Interviewer: The target is general stress protein CsbD: MSAGSARLTFTQKALRERWDDVKQQWSDQVSRDFEKNHLLPLDHQTSAAIRAMDKIAEVLHKIRQDCS

The starting nanobody, numbered sequentially, is: QVQLVESGGGSVQAGGSLRLSCAASGNTDSIKYMGWFRQGPGKEREGVASIHPEYDVTYYTDSVKGRFTISQDNAKNTIYLQMNSLKPEDTAMYFCAGSTNSLGSGLEPEDYDYWGRGTQVTVSS

A model of the two together, with the target as the first chain:
Amino acid sequence: MSAGSARLTFTQKALRERWDDVKQQWSDQVSRDFEKNHLLPLDHQTSAAIRAMDKIAEVLHKIRQDCS
Amino acid sequence: QVQLVESGGGSVQAGGSLRLSCAASGNTDSIKYMGWFRQGPGKEREGVASIHPEYDVTYYTDSVKGRFTISQDNAKNTIYLQMNSLKPEDTAMYFCAGSTNSLGSGLEPEDYDYWGRGTQVTVSS
């Protein structure tokens, strides 16, 4: 895991924990709409970005080994 | 606790179709996300499709878009995976999974809490 993807993963997990706390006290149609339309897509795209960053880091590591 | 039971796996020729079912029982109110995962020979387990039952939000991995459809029957606590135009590379053990987390439960296996035992799908050329 690269340093960039580690920071993003940490922030993603922090957001998940914060949202769980918020939902304990805020559960109406506005909060459900926010979760559905903004948080779910953001979390999905964030996971895809983390996977892409880790894949790129793996490729670059192999290139450096092969060129050394 | 939640129990997940898959059914509907089997063998088909390329181009064929299968429909998988996953019935959930136990404390099903705690489940916020459900999904299908697969693991082929020598490969890591990968997400195939997921559904957020309350919002009816679905996600698909790119290799199955247009061929597979995830759906639900909330009265039966059951999700389905309709698999059309099957290819040999779809051959895998298919797992049903459930998550109690309302976020982060798309296509990442690490985000899921409950797992079924799996059902084998084999696609011959």

Every structure and binding outcome here comes from prediction rather than measurement.

What does S102→N do in the binder's CDR3?

Designer: Predicted binding is essentially unchanged. Serine hydrogen-bonds to the target's K23 and E35, while asparagine bonds to D20 and rests against K23, apparently an even trade. We keep the starting design.

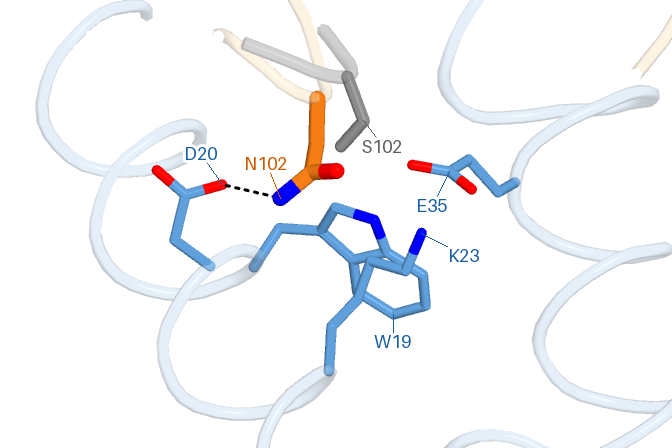
S102→N near target W19, D20, K23 and E35, with the old side chain gray, the new orange and target residues blue. These views use one predicted model apiece and draw its polar contacts as dashes; the text follows the consensus of the predictions, so the two can differ.

Interviewer: What about Y59→E, in CDR2?

Designer: It ranks worse. Tyrosine lies against target H44 and hydrogen-bonds to the backbone of L40. Glutamate yields no reliable model of the complex, though losing the ring is a plausible cause.

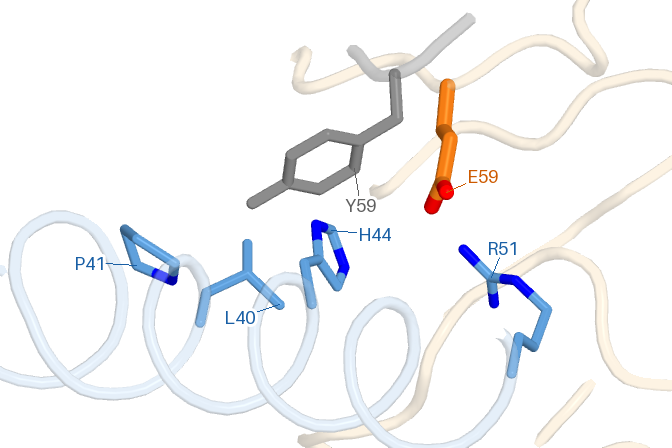
Y59→E beside target L40, P41, H44 and R51.

Interviewer: And Y59→V/N101→K/E108→N together?

Designer: Predicted binding is weaker, and the binder's placement is uncertain. This removes both the tyrosine and E108's salt bridge to target R51, while N101 had no stable contact. No single substitution can take the blame.

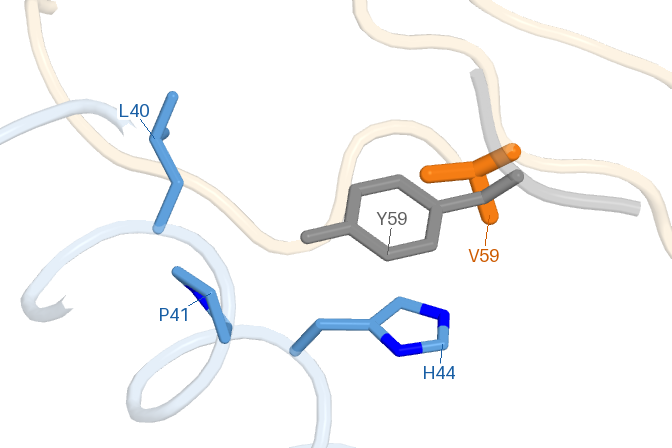
Y59→V with target L40, P41 and H44.

Interviewer: How does H52→M/L107→D/D111→Q fare?

Designer: It ranks far worse, again without a trustworthy pose. Originally, binder H52 touches target L40, L107 touches H44, and D111 pairs with R16. Glutamine cannot keep that charge pair, but the three effects are inseparable.

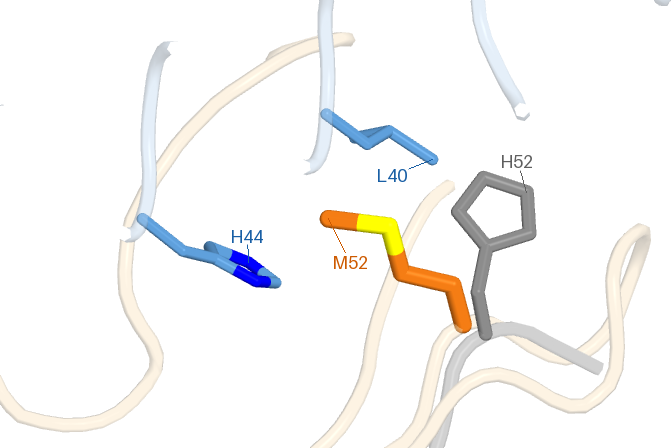
H52→M with target L40 and H44.

Interviewer: Suppose we take L107→F alone.

Designer: It ranks about the same, so we retain leucine. Phenylalanine gives up the steady contact with target H44, which suggests that this contact matters little.

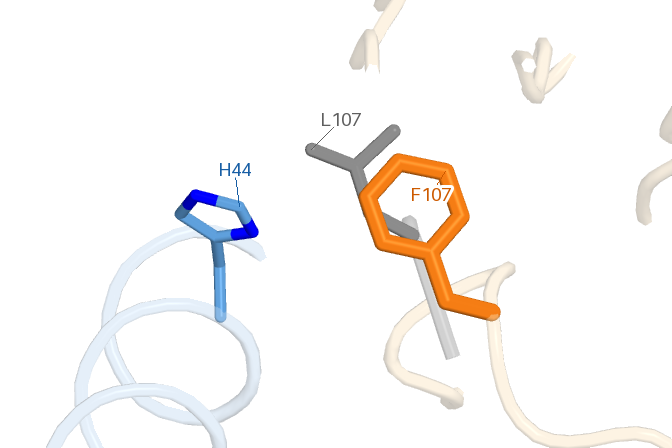
L107→F near target H44.

Interviewer: What happens with Y59→K/L103→D/G104→A?

Designer: We expect a much weaker binder, and no dependable pose emerges. Binder L103 sits among target R16, W19, E35, L39 and L40, a largely nonpolar patch that should suit aspartate poorly. However, Y59 also goes, as does G104, which grazes target R16 and D43.

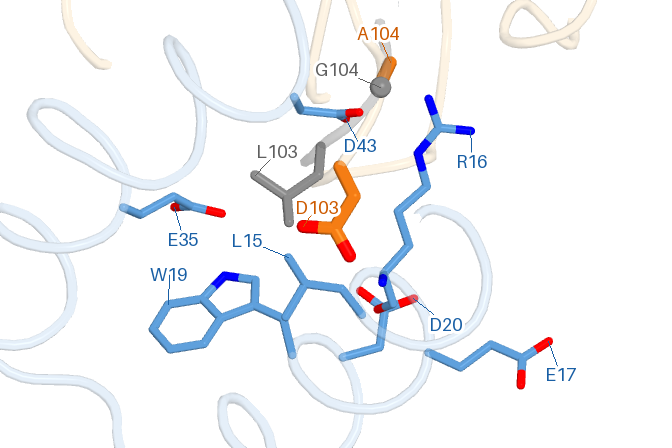
L103→D/G104→A laid onto the earlier design's pose, with target L15, R16, E17, W19, D20, E35 and D43.

Interviewer: Where does Y55→F/N101→S/S102→R land?

Designer: Predicted binding is stronger, making this the running best. In CDR2, F55 still covers target R32, E35, K36 and L40, without tyrosine's hydrogen bond to E35. S101 only brushes target D20.

R102 replaces serine's hydrogen bonds with a salt bridge to E35, lies along W19 and K23 despite the latter's positive charge, and bonds to D20 through the backbone. Binder L107 leaves target H44. The salt bridge may help, but the credit belongs to the trio.

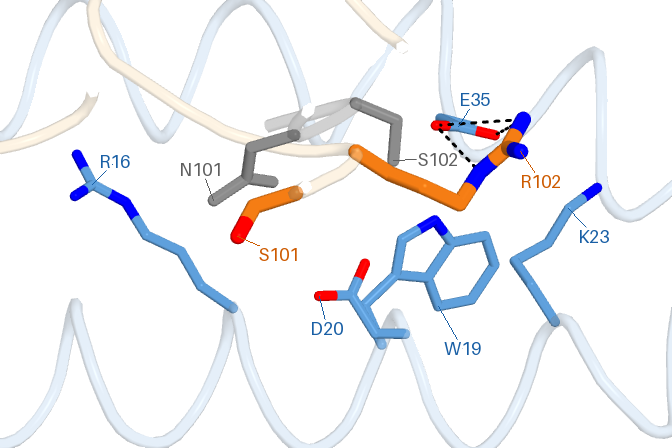
S102→R and N101→S with target R16, W19, D20, K23 and E35.

Interviewer: From there, what does R102→E do?

Designer: Predicted binding is reduced, so arginine stays. Glutamate keeps the packing and the backbone bond, but puts a negative charge beside target E35 where the salt bridge was. Complementing E35 seems to matter more than avoiding K23.

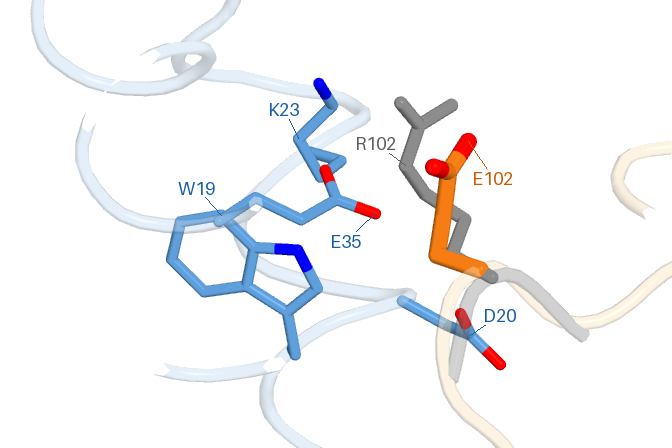
R102→E among target W19, D20, K23 and E35.

Interviewer: And F55→M?

Designer: That ranks worse. Methionine still reaches target E35, K36 and L40 and adds a backbone hydrogen bond with K36, but loses R32. A flat ring probably fits these long side chains better than a flexible chain does.

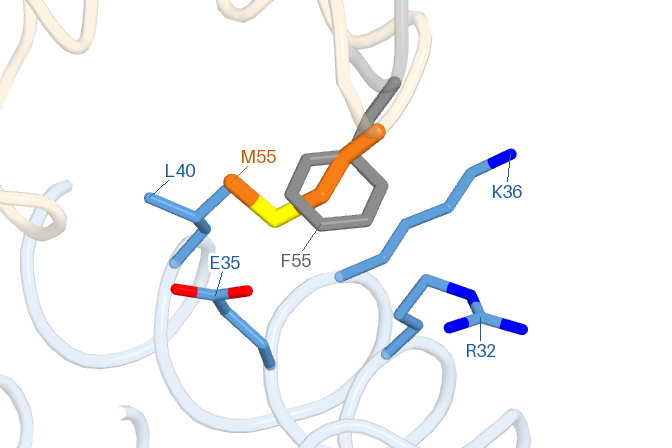
F55→M against target R32, E35, K36 and L40.

Interviewer: The next round is D111→E, in CDR3.

Designer: Predicted binding improves, and we carry it forward. Both acids form a salt bridge with target R16. Glutamate's extra carbon may allow better geometry, but the contacts show no clear gain: it approaches the like-charged target D43, and binder S105 loses a backbone bond with H44.

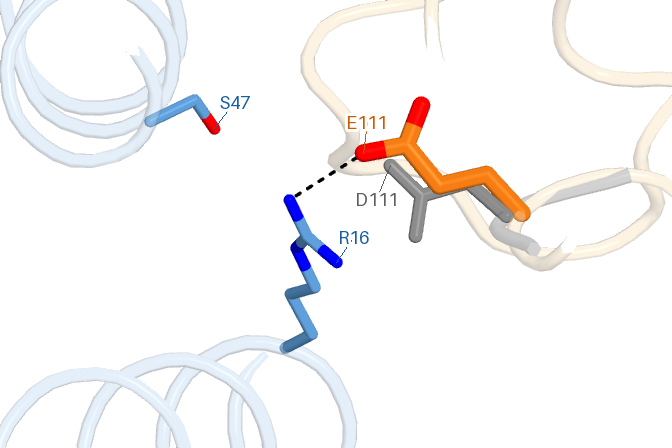
D111→E with target R16 and S47.

Interviewer: What comes of L103→I?

Designer: It is expected to be a far weaker binder. Leucine touches target R16, W19, L39 and L40, whereas isoleucine misses L39. They are equal in size, so branching closer to the backbone probably spoils the fit.

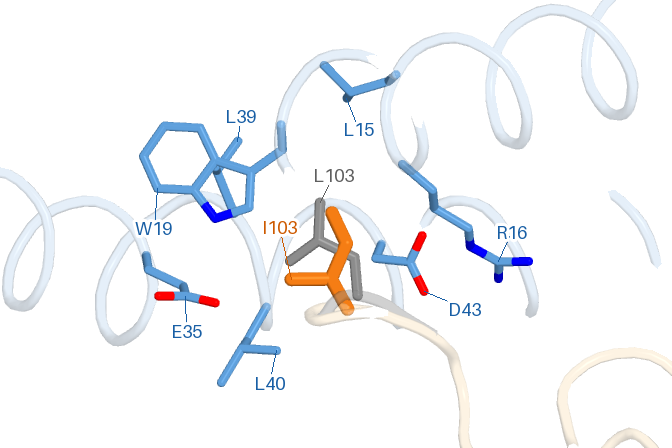
L103→I amid target L15, R16, W19, E35, L39, L40 and D43.

Interviewer: How about Y59→H?

Designer: The ranking holds level, and tyrosine stays. Histidine also lies against target H44, and hydrogen-bonds to it instead of to L40's backbone. Given the glutamate result, a ring may be what counts here.

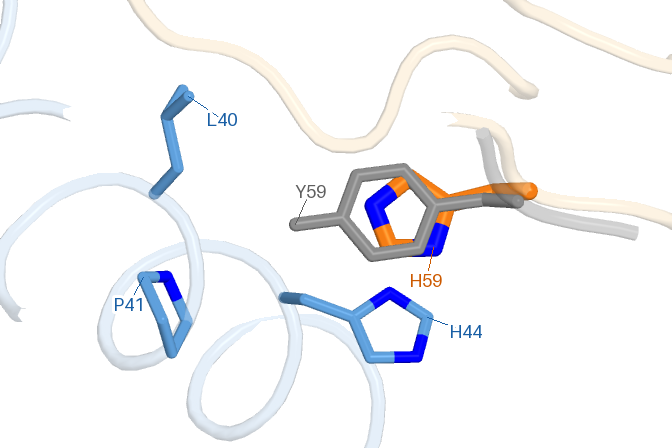
Y59→H beside target L40, P41 and H44.

Interviewer: Now consider Y59→K/L103→F/E111→D.

Designer: Predicted binding is much weaker, with no credible placement. This removes the ring beside target H44, enlarges the residue against W19 and shortens the partner of R16. Any of them could contribute.

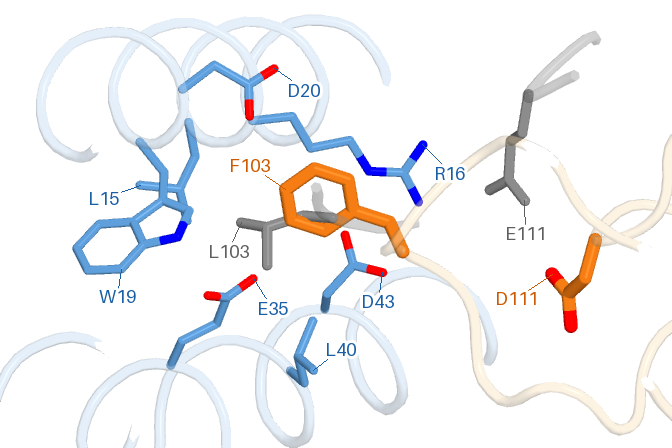
L103→F and E111→D with target L15, R16, W19, D20, E35, L40 and D43.

Interviewer: What does S105→D bring to CDR3?

Designer: It ranks better and becomes the running best. Serine offered just a backbone hydrogen bond with target D43. Aspartate keeps that, touches and hydrogen-bonds to H44, and forms a salt bridge with R51. These gains apparently outweigh binder H52 and Y59 losing their contacts with target L40.

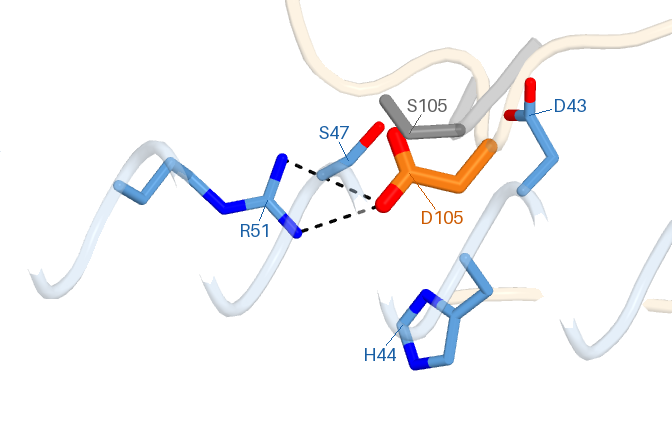
S105→D with target D43, H44, S47 and R51.

Interviewer: On that design, what about L103→M?

Designer: Predicted binding is sharply reduced. Methionine keeps all of leucine's partners and even reaches target L15, while binder R102 loses its packing against E35. The contacts hardly explain so large a drop; leucine's exact shape may matter.

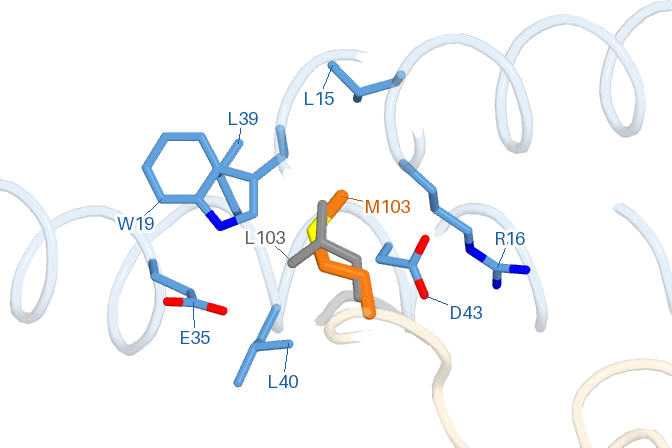
L103→M amid target L15, R16, W19, E35, L39, L40 and D43.

Interviewer: And L103→N?

Designer: It ranks far worse. Of leucine's partners, asparagine retains only target R16, and neighboring R102 comes away from W19, D20 and K23. A polar amide seems unable to hold the loop against this nonpolar patch.

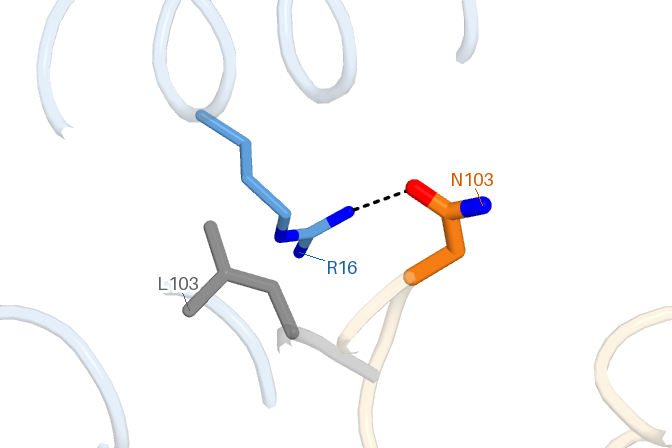
L103→N near target R16, with the old binder laid onto the new pose.

Interviewer: Back in CDR2, how does F55→I do?

Designer: We expect a weaker binder. Isoleucine meets the same four target residues and adds a backbone bond with K36, though binder D105 loses its bond with D43. Since methionine also ranked lower, the ring's shape may matter beyond which residues it touches.

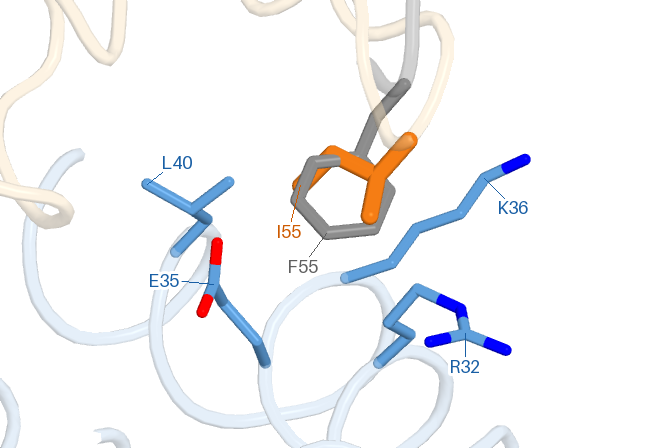
F55→I against target R32, E35, K36 and L40.

Interviewer: What follows from D105→G?

Designer: Predicted binding is far weaker. Glycine keeps none of aspartate's links to target D43, H44 and R51, and may also loosen the loop. Aspartate stays.

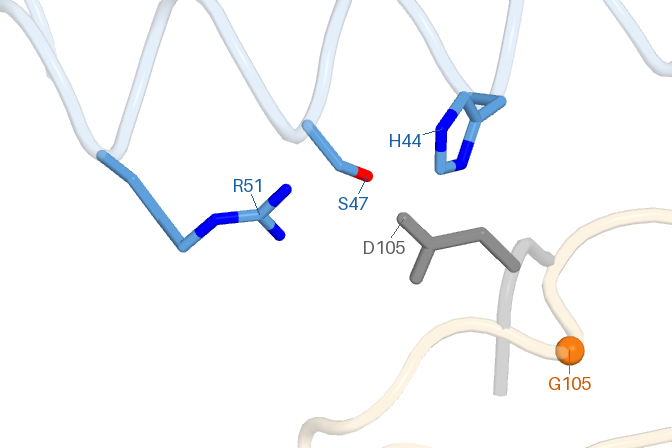
D105→G near target H44, S47 and R51.

Interviewer: Which design is best overall?

Designer: The one carrying Y55→F/N101→S/S102→R/S105→D/D111→E. It ranks far better than the start, and its interface is predicted with confidence.

Its sequence is: QVQLVESGGGSVQAGGSLRLSCAASGNTDSIKYMGWFRQGPGKEREGVASIHPEFDVTYYTDSVKGRFTISQDNAKNTIYLQMNSLKPEDTAMYFCAGSTSRLGDGLEPEEYDYWGRGTQVTVSS

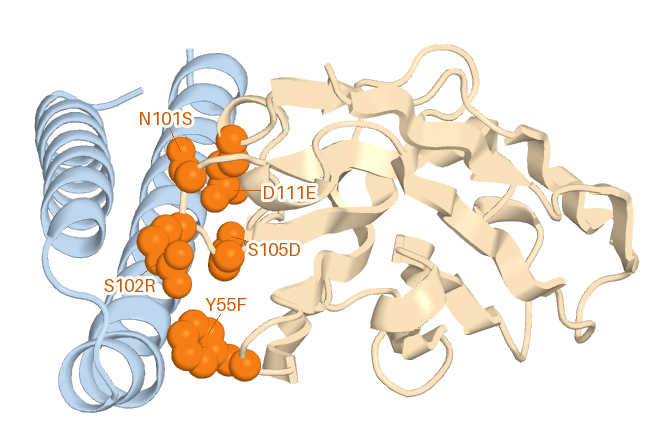
The final complex, with the target pale blue, the binder pale orange and side chains differing from the start as orange spheres.

Interviewer: So what does this target want from a binder?

Designer: The predictions favor a nonpolar anchor surrounded by matched charges on this helical surface. The anchor is binder L103, set against target R16, W19, L39 and L40. Even isoleucine and methionine are poor substitutes.

Around it, they favor arginine at binder position 102 for target E35, aspartate at 105 for H44 and R51, and glutamate at 111 for R16. Binder E108 also pairs with R51, though it is never changed alone.

In CDR2, they favor rings: phenylalanine at 55 across target R32, E35, K36 and L40, and tyrosine or histidine at 59 against H44. Avoid replacing L103, putting glutamate at 59 or 102, swapping F55 for an aliphatic side chain, or reducing D105 to glycine.